# Editing an antibody against TerB

The starting design was an antibody Fv that sat across several helices of its target, the tellurite resistance protein TerB from Bacteroidota. All structures and binding outcomes here were computed, not measured.

Target: MILEFYQNIGKLFYAIAAADKKVHPTELSKLKGLVKEKWLDVDLTENDESKDAAKHIEIVFDRLKNKALDAETCFEDFLTFKKNHPSLFTADVKMLIMKTANGIATSFSGLNKSELIMLAKLDIELKN

Starting design: VH: QITLKESGPTLVKPTQTLTLTCTFSGFKVTSSTVVDSWIRQPPGKALEWLASISGKDDKYYNPSLKSRLTVTKDTSKNQVVLTMTNMDPVDTATYYCARSELFLLAYWGQGTLVTVSS VL: DIQMTQSPSSLSTSVGDRVTITCRASQDISRMLAWYQQKPGKAPKLLIYDADIRQSGVASRFSGSGSGTDFTFTISSLQPEDVATYFCQQDFDNPLTFGQGTKLEIK

Predicted starting complex, target first:
């Protein structure tokens, strides 16, 4: 379950980065920097080998980018996971998700229309 | 939990078409990162990936066997079906179905041995 | 296709010994490598994924390391139940490909 949580966070961040159908090198670099900065001390596990959030999030992102999966589909996967595991999405986690998602979306040239739509959907769904 | 079971003939003659069915227990909602695969293993040899089908019905085939393979999905029966044409004795193997999340083959069926001989 | 070259092809050693198996990819596959255990007449069991992450429920004596083209699988202290064939597998690109396997036996 906790590993699945980090995998779905990676799906979300990939979806934001790939919303305009390309993952730019700046978005990848920004994602890695933001994940290391903001997710380093997150511990949603019971102190198991799966507690390195940044590592797992980055691995999943790289897998999804390598396979060029559809951004909207990955976004919907995340929303389904959140619906089924609401207790994992504390106020602090939701804030961290939004800050990271916004950072990724603005990393190269500012927000485009696809990223704005997806961020708006994310904000609405996290408040539920 | 998810269980997988292969079914189909255990003996096939050369030139015949093999049809194998993988039946899943449970009605899991599929995602683009959930993929069902067919893998075979000739006796004493390495595993060989044959085909995959995603929850979005995207189909992937081993290029060396693509002309002989068809993979389909029947969600109403919770089944994935592999068809392999023009069977030959070199195709004798244990055939597995497997399910992956994020391309990790974590769930495997027990396998079924298919022998191709006259 | 990405070729996976595994060595040794077989290994016989004693209970309690450290076992090391290597796998080399014909091109850079990042960390997208898995290790499986297969006992006679059984399906493969996933042990390690993403080069060094242990699957849930897998004993801590199993570990993996490496990235790029060279990967190592280790059993820190061999147990009698570890007699099996071990395979590496890349999931970087299609077709998915597997190593030929290492048959592990106890002396």
């Amino acid at each position: 379950m906790i590993l699945e949580f980090y995998q779905n966070i990676g799906k979300l961040f990939y979806a934001i980065a790939a919303a305009d159908k390309k993952v730019h090198p700046t978005e990848l670099s920004k994602l890695k920097g933001l994940v290391k900065e903001k997710w380093l001390d997150v511990d949603l596990t019971e102190n198991d080998e799966s507690k390195d959030a940044a590592k797992h999030i980055e691995i999943v992102f790289d897998r999804l980018k390598n396979k060029a999966l559809d951004a909207e589909t990955c976004f919907e996967d995340f929303l389904t996971f959140k619906k089924n595991h609401p207790s994992l999405f504390t106020a602090d986690v939701k804030m961290l998700i939004m800050k990271t998602a916004n950072g990724i979306a603005t990393s190269f040239s500012g927000l485009n229309k696809s990223e704005l739509i997806m961020l708006a959907k994310l904000d609405i769904e996290l408040k539920n | 939990q998810i269980t997988l079971k292969e079914s189909g003939p255990t003996l096939v003659k050369p030139t015949q078409t093999l049809t194998l069915t993988c039946t899943f227990s449970g009605f899991k909602v599929t995602s683009s990162t959930v993929v069902d695969s067919w893998i075979r293993q000739p006796p004493g040899k390495a595993l060989e990936w044959l085909a995959s089908i995603s929850g979005k019905d995207d189909k992937y085939y081993n290029p060396s066997l693509k002309s002989r393979l068809t993979v389909t999905k029947d969600t109403s029966k919770n089944q994935v079906v592999l068809t392999m044409t023009n069977m030959d004795p070199v195709d004798t193997a244990t055939y597995y179905c497997a399910r992956s999340e994020l391309f990790l083959l974590a769930y495997w069926g027990q396998g079924t041995l298919v022998t191709v001989s006259s | 296709d990405i070729q996976m070259t595994q060595s040794p092809s077989s290994l016989s050693t004693s209970v309690g010994d450290r076992v090391t198996i290597t796998c080399r990819a014909s091109q850079d596959i990042s960390r997208m490598l898995a290790w499986y255990q297969q006992k006679p007449g059984k399906a493969p069991k996933l042990l390690i994924y993403d080069a060094d992450i242990r699957q849930s429920g897998v004993a801590s004596r199993f570990s993996g390391s490496g990235s790029g083209t060279d990967f190592t699988f280790t059993i820190s202290s061999l147990q009698p139940e570890d007699v099996a064939t071990y395979f590496c597998q890349q999931d970087f690109d299609n077709p998915l490909t597997f190593g030929q396997g290492t048959k592990l036996e106890i002396k």

Numbering runs sequentially along each chain. Binder residues are labelled heavy or light, and the others belong to the target.

At the centre, light Asp50 and light Asp91 formed salt bridges with Arg63. Heavy Leu102 rested against Gln7 and Val60, and heavy Phe103 against Lys67 and Leu69, while the first heavy loop reached Lys11 and Asp77. Each mutant was compared with the best so far, the working design.

## Heavy Phe103Glu and light Phe92Thr

Following heavy Phe103Glu and light Phe92Thr, predicted binding was far worse than at the start. The heavy ring had covered Lys67 and Leu69, and the light ring Asn66. No reliable pose emerged, but replacing both rings with polar groups plausibly cost packing.

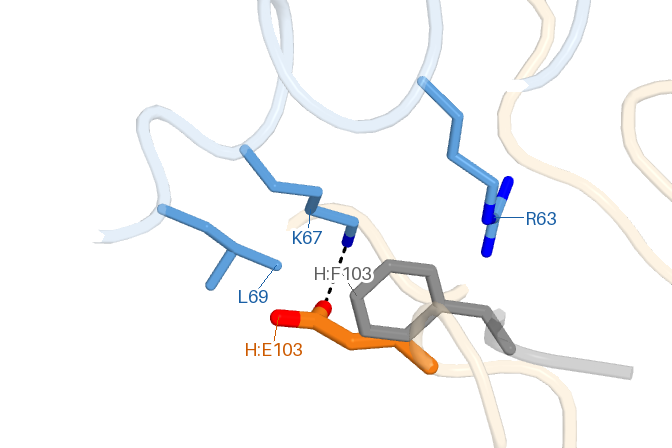
Heavy Phe103Glu near target Arg63, Lys67 and Leu69, with the old side chain gray, the new one orange and target residues blue. Only one of the repeated predictions is pictured each time, with dashes for its possible hydrogen bonds; some don't hold up in repeat predictions, and the text doesn't count them.

## Heavy Thr30Ile and heavy Leu104Ile

Against TerB, heavy Thr30Ile and heavy Leu104Ile made for a better predicted binder, which became the working design. Heavy position 30 still lacked a steady contact, and heavy 104 still leaned on Arg63. Hydrogen bonding to Asp77 passed from heavy Ser31 to the backbone of heavy Ser32, which hardly explained the gain.

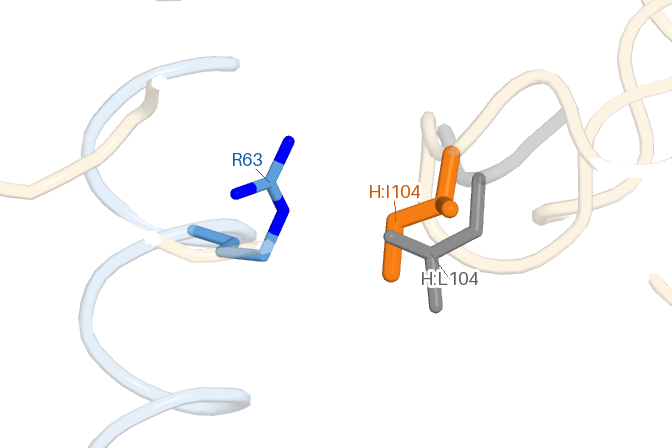
Heavy Leu104Ile beside target Arg63.

## Light Arg31Lys and light Met32Leu

Light Arg31Lys and light Met32Leu rendered the modelled binder less sticky, and were dropped. The arginine had lain against Ile59, near the similarly charged Lys55, and the methionine against Arg63 and Asn66. Both edits preserved chemical character, so shape may have mattered, but the mutant could not be placed confidently.

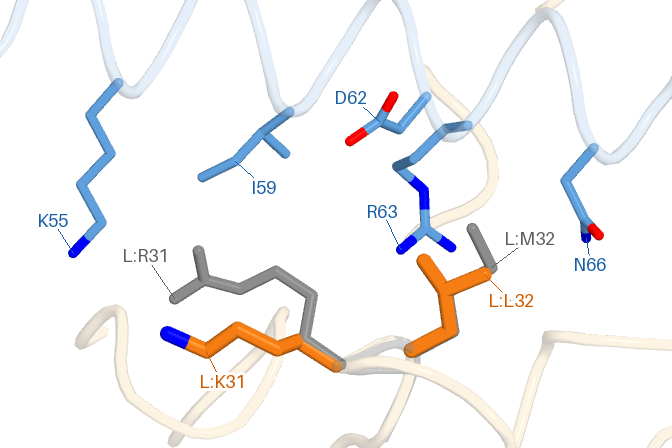
Light Arg31Lys and light Met32Leu laid onto the earlier design's pose, near target Lys55, Ile59, Arg63 and Asn66.

## Heavy Val29Leu and light Asp93Thr

When heavy Val29Leu and light Asp93Thr were made, predicted recognition improved, and both were kept. Before and after, the heavy residue only grazed Thr80 and Asn84, and the light one Lys67. Elsewhere, heavy Lys56 gained a salt bridge to Asp70, so the benefit may have been indirect.

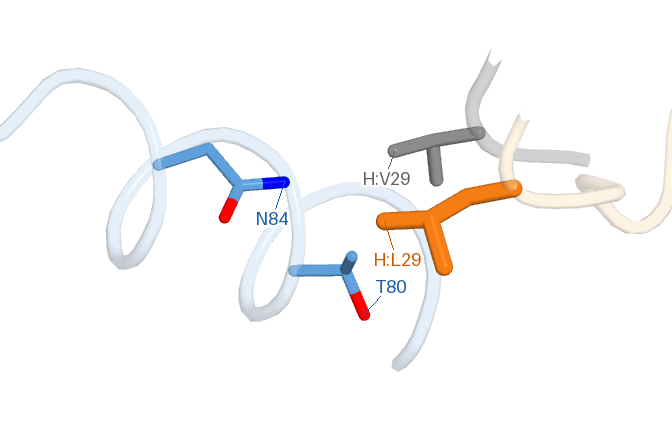
Heavy Val29Leu near target Thr80 and Asn84.

## Heavy Glu101Val and light Ser30Asn

After heavy Glu101Val and light Ser30Asn, TerB was predicted to be bound less well than by the working design. Neither old residue held a steady contact, and their replacements merely brushed Gln7 and Asn66, respectively. Despite gains elsewhere, heavy Lys56 lost Asp70 and Thr73, and heavy Ser32 also left Thr73, perhaps explaining the decline.

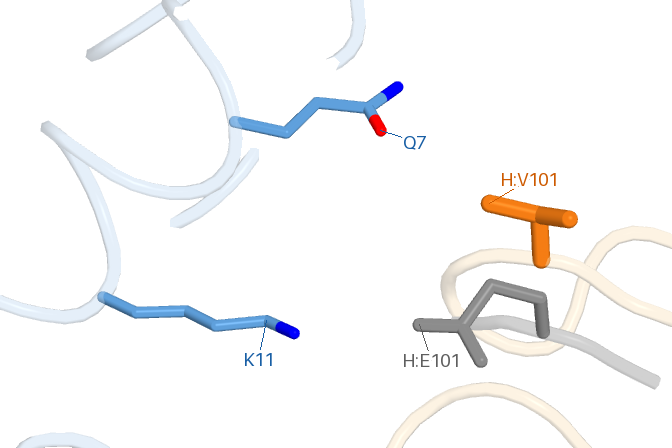
Heavy Glu101Val near target Gln7 and Lys11.

## Heavy Phe103Gly and light Arg31Lys

Heavy Phe103Gly with light Arg31Lys made for a much poorer predicted binder. The light edit preserved a positive charge where the arginine had neared Lys55, while glycine left no side chain to cover Lys67 and Leu69. Lost packing and a looser loop were plausible causes, though there was no trustworthy pose to check.

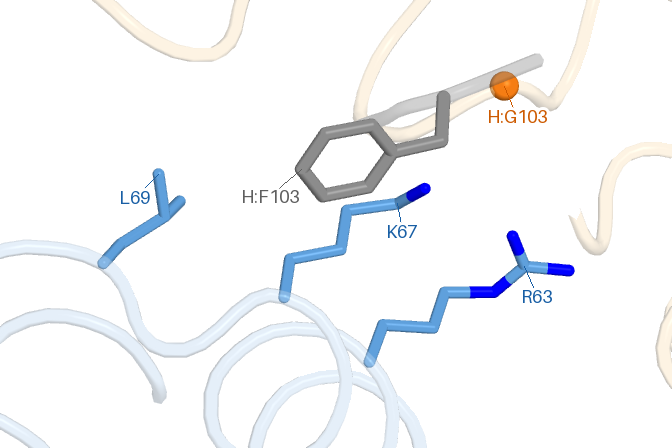
Heavy Phe103Gly near target Arg63, Lys67 and Leu69.

## Heavy Val35Gly and light Met32Leu

Heavy Val35Gly and light Met32Leu left the binder far less sticky in the prediction. The methionine had spanned Asp62, Arg63 and Asn66, whereas leucine reached only Arg63, and heavy Lys56 lost its salt bridge. Heavy position 35 had no steady contact either way, but glycine may have weakened the loop's support.

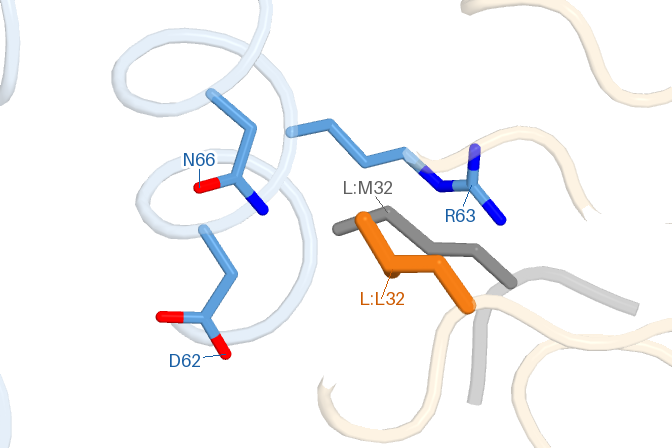
Light Met32Leu beside target Asp62, Arg63 and Asn66.

## Heavy Lys28Pro and light Asp52Ser

With heavy Lys28Pro and light Asp52Ser, computed recognition deteriorated. Neutral serine gave up the aspartate's salt bridge to Lys55. Heavy position 28 engaged the target in neither form, though proline could have reshaped its loop. Contacts with Leu69, Asp70 and Thr73 also lapsed, leaving several possible causes.

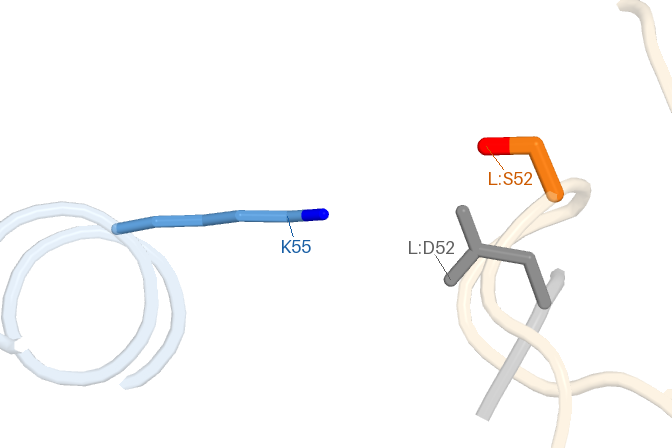
Light Asp52Ser near target Lys55.

## Heavy Ser32Thr and heavy Leu102Pro

Following heavy Ser32Thr and heavy Leu102Pro, predicted binding fell far below that of the working design. The serine had touched Thr73 and hydrogen-bonded to Asp77. The leucine had covered Gln7 and Val60 while its backbone bonded to Arg63. Proline constrains the backbone and lacks an amide hydrogen, so it may have disrupted that arrangement, but the new pose was unresolved.

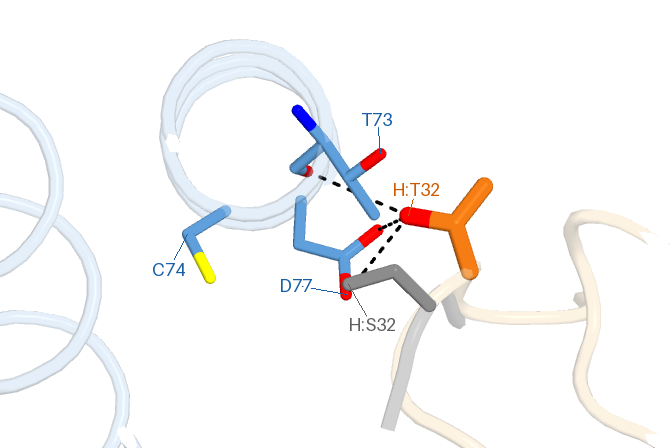
Heavy Ser32Thr near target Thr73, Cys74 and Asp77.

## Heavy Thr33Tyr and heavy Lys56Tyr

Against the target, heavy Thr33Tyr and heavy Lys56Tyr gave a far worse predicted binder. The threonine had hydrogen-bonded to Lys11, and the lysine had paired with Asp70 and touched Thr73. With no dependable pose, crowding by the rings and loss of the charge remained guesses.

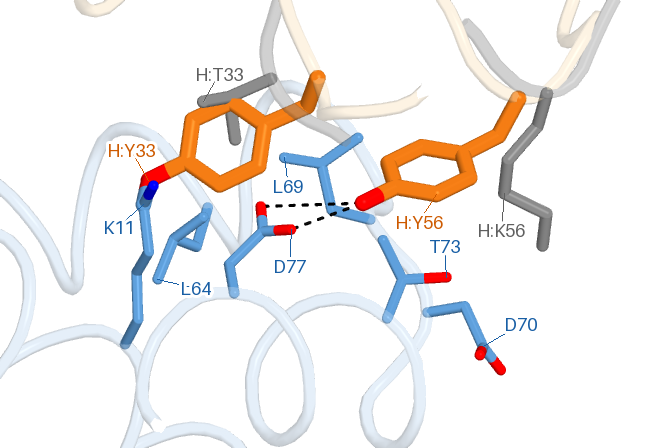
Heavy Thr33Tyr and heavy Lys56Tyr near target Lys11, Asp70, Thr73 and Asp77.

## Heavy Ser32His and light Asp91Trp

Heavy Ser32His and light Asp91Trp lowered the binder's predicted stickiness. Histidine kept the hydrogen bonds to Asp77 and reached Glu76. Tryptophan lay against Arg63 and Lys67 but sacrificed the salt bridge to Arg63, and heavy Lys56 lost Asp70. Extra packing apparently did not repay the lost charge pairs.

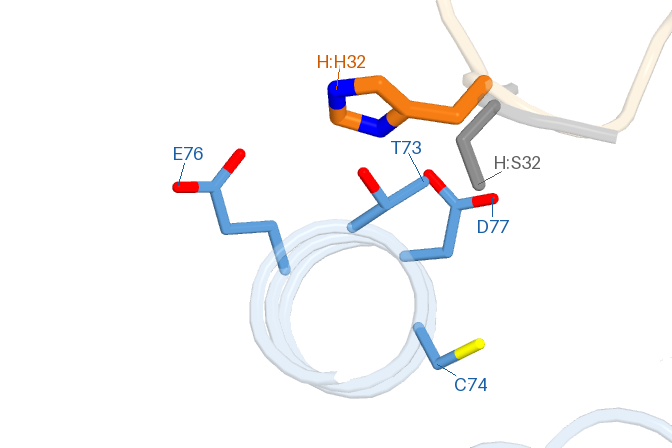
Heavy Ser32His beside target Thr73, Glu76 and Asp77.

## Light Arg31Lys and light Met32Leu, revisited

When light Arg31Lys and light Met32Leu were made in the newer working design, predicted recognition deteriorated sharply. The lysine now pressed against Lys55, bringing like charges into contact, and leucine kept Asp62 and Arg63 but lost Asn66. Heavy Leu102 also slipped off Val60. Repulsion and lost packing may both have contributed.

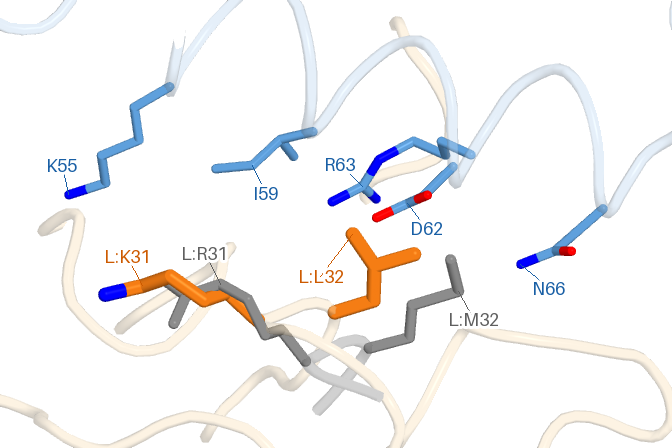
Light Arg31Lys and light Met32Leu near target Lys55, Asp62, Arg63 and Asn66.

## Heavy Ser32Gln and light Met32Asp

After heavy Ser32Gln and light Met32Asp, TerB was expected to be bound far more weakly. Glutamine lengthened a side chain that had fitted against Thr73 and Asp77, and aspartate put a negative charge where methionine had touched Asp62. Either could have hurt, but no convincing pose was found.

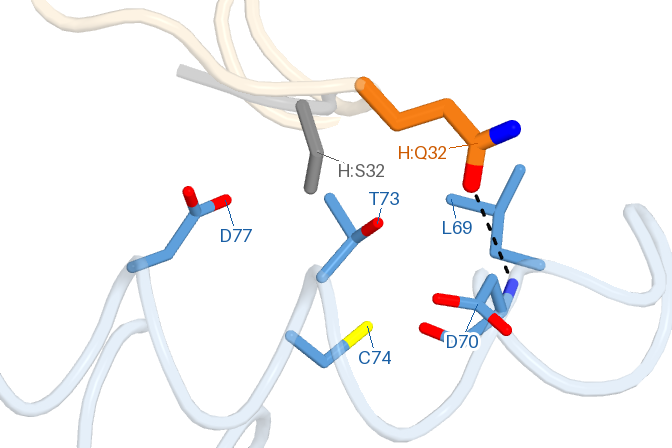
Heavy Ser32Gln near target Asp70, Thr73 and Asp77.

## Heavy Ser31Leu, heavy Val34Asp and light Met32Leu

Heavy Ser31Leu, heavy Val34Asp and light Met32Leu made for a better predicted binder and a new working design. The pose shifted. Where serine had only skimmed Lys11 and Asp77, heavy Leu31 settled against Asp77, Thr80 and Phe81, plausibly burying nonpolar surface. Heavy Ile30 reached Asn84, and heavy Lys56 traded Asp70 and Thr73 for a hydrogen bond to Thr80.

Light Leu32 kept Asn66 and exchanged Asp62 and Arg63 for Lys67. It had previously appeared only in poorer mutants, so its effect may have depended on context. Heavy Asp34 approached the similarly charged Glu4, where valine had made no steady contact. No single edit could take the credit.

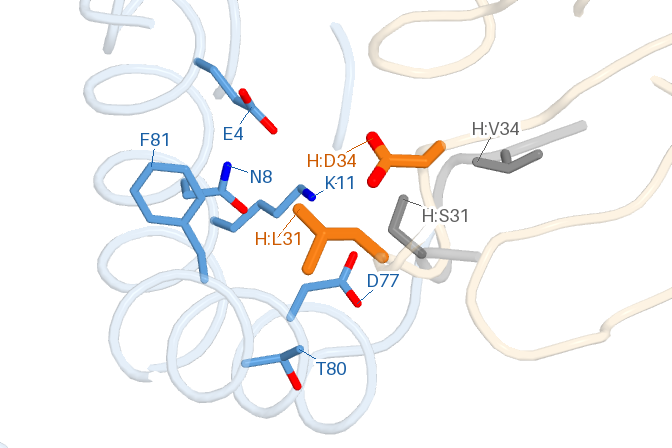
Heavy Ser31Leu and heavy Val34Asp near target Glu4, Lys11, Asp77, Thr80 and Phe81.

## Heavy Phe103Leu and light Tyr49Leu

Heavy Phe103Leu and light Tyr49Leu rendered the modelled binder less sticky. Heavy Leu103 kept Lys67 and added a backbone hydrogen bond to Arg63, but lost Leu69. The light framework position went from brushing Ile59 to brushing Arg63. The phenylalanine's greater reach may have been what mattered.

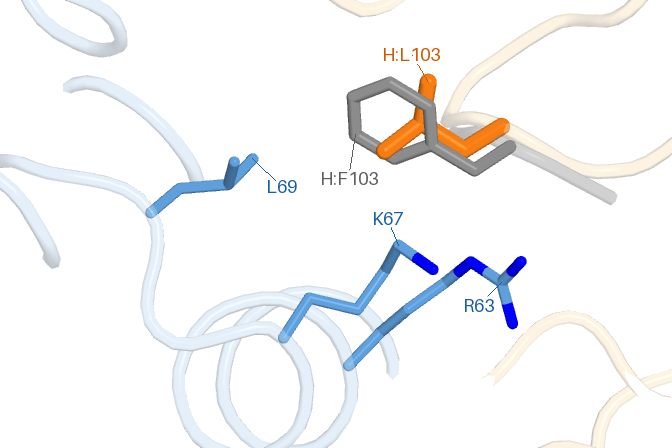
Heavy Phe103Leu near target Arg63, Lys67 and Leu69.

## Heavy Glu101Val and heavy Ile104Leu

With heavy Glu101Val and heavy Ile104Leu, predicted recognition continued about unaltered, and the working design stayed. Heavy position 101 still grazed Gln7, and heavy 104 still rested on Arg63, suggesting some tolerance at both in this pose.

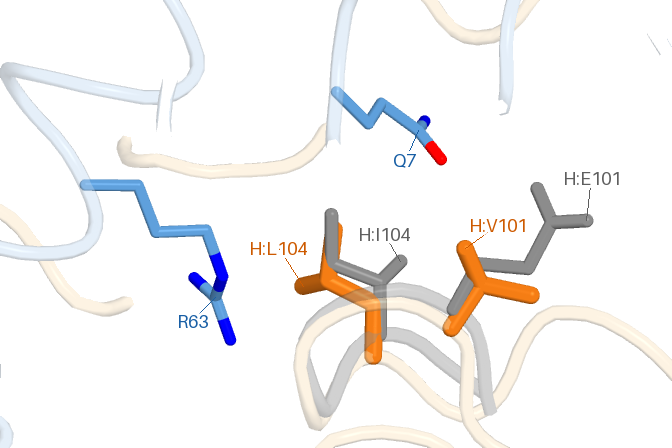
Heavy Glu101Val and heavy Ile104Leu near target Gln7 and Arg63.

## The final design

The best design carried heavy Val29Leu, Thr30Ile, Ser31Leu, Val34Asp and Leu104Ile, with light Met32Leu and Asp93Thr. It was predicted to bind far better than the start, with moderate confidence in its interface.

Final design: VH: QITLKESGPTLVKPTQTLTLTCTFSGFKLILSTDVDSWIRQPPGKALEWLASISGKDDKYYNPSLKSRLTVTKDTSKNQVVLTMTNMDPVDTATYYCARSELFILAYWGQGTLVTVSS VL: DIQMTQSPSSLSTSVGDRVTITCRASQDISRLLAWYQQKPGKAPKLLIYDADIRQSGVASRFSGSGSGTDFTFTISSLQPEDVATYFCQQDFTNPLTFGQGTKLEIK

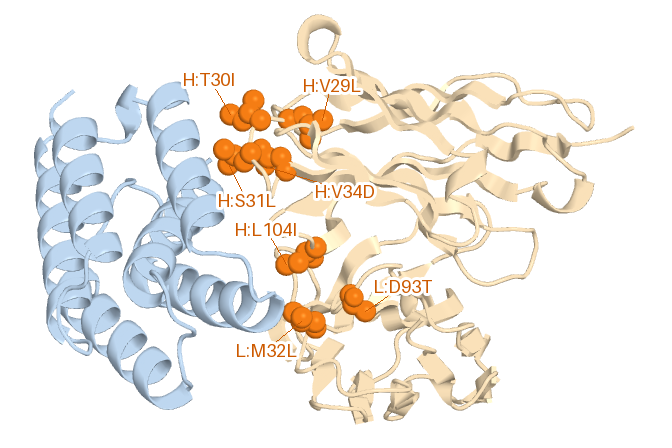
The final complex, with the target pale blue, the binder pale orange and side chains that differ from the start as orange spheres.

## What TerB wanted from a binder

The predictions favored acidic side chains at light 50 and 91 around Arg63, with leucine at heavy 102, phenylalanine at heavy 103 and isoleucine or leucine at heavy 104. In the first heavy loop, they favored nonpolar residues at heavy 30 and 31 facing Thr80, Phe81 and Asn84, then serine and threonine at heavy 32 and 33, hydrogen-bonding to Asp77 and Lys11.

They disfavored mutants that removed the heavy 103 ring, enlarged heavy 32 or 33, introduced glycine or proline around the heavy loops, or gave up light Asp52 or light Asp91. Because edits always came in groups, each preference remained an inference.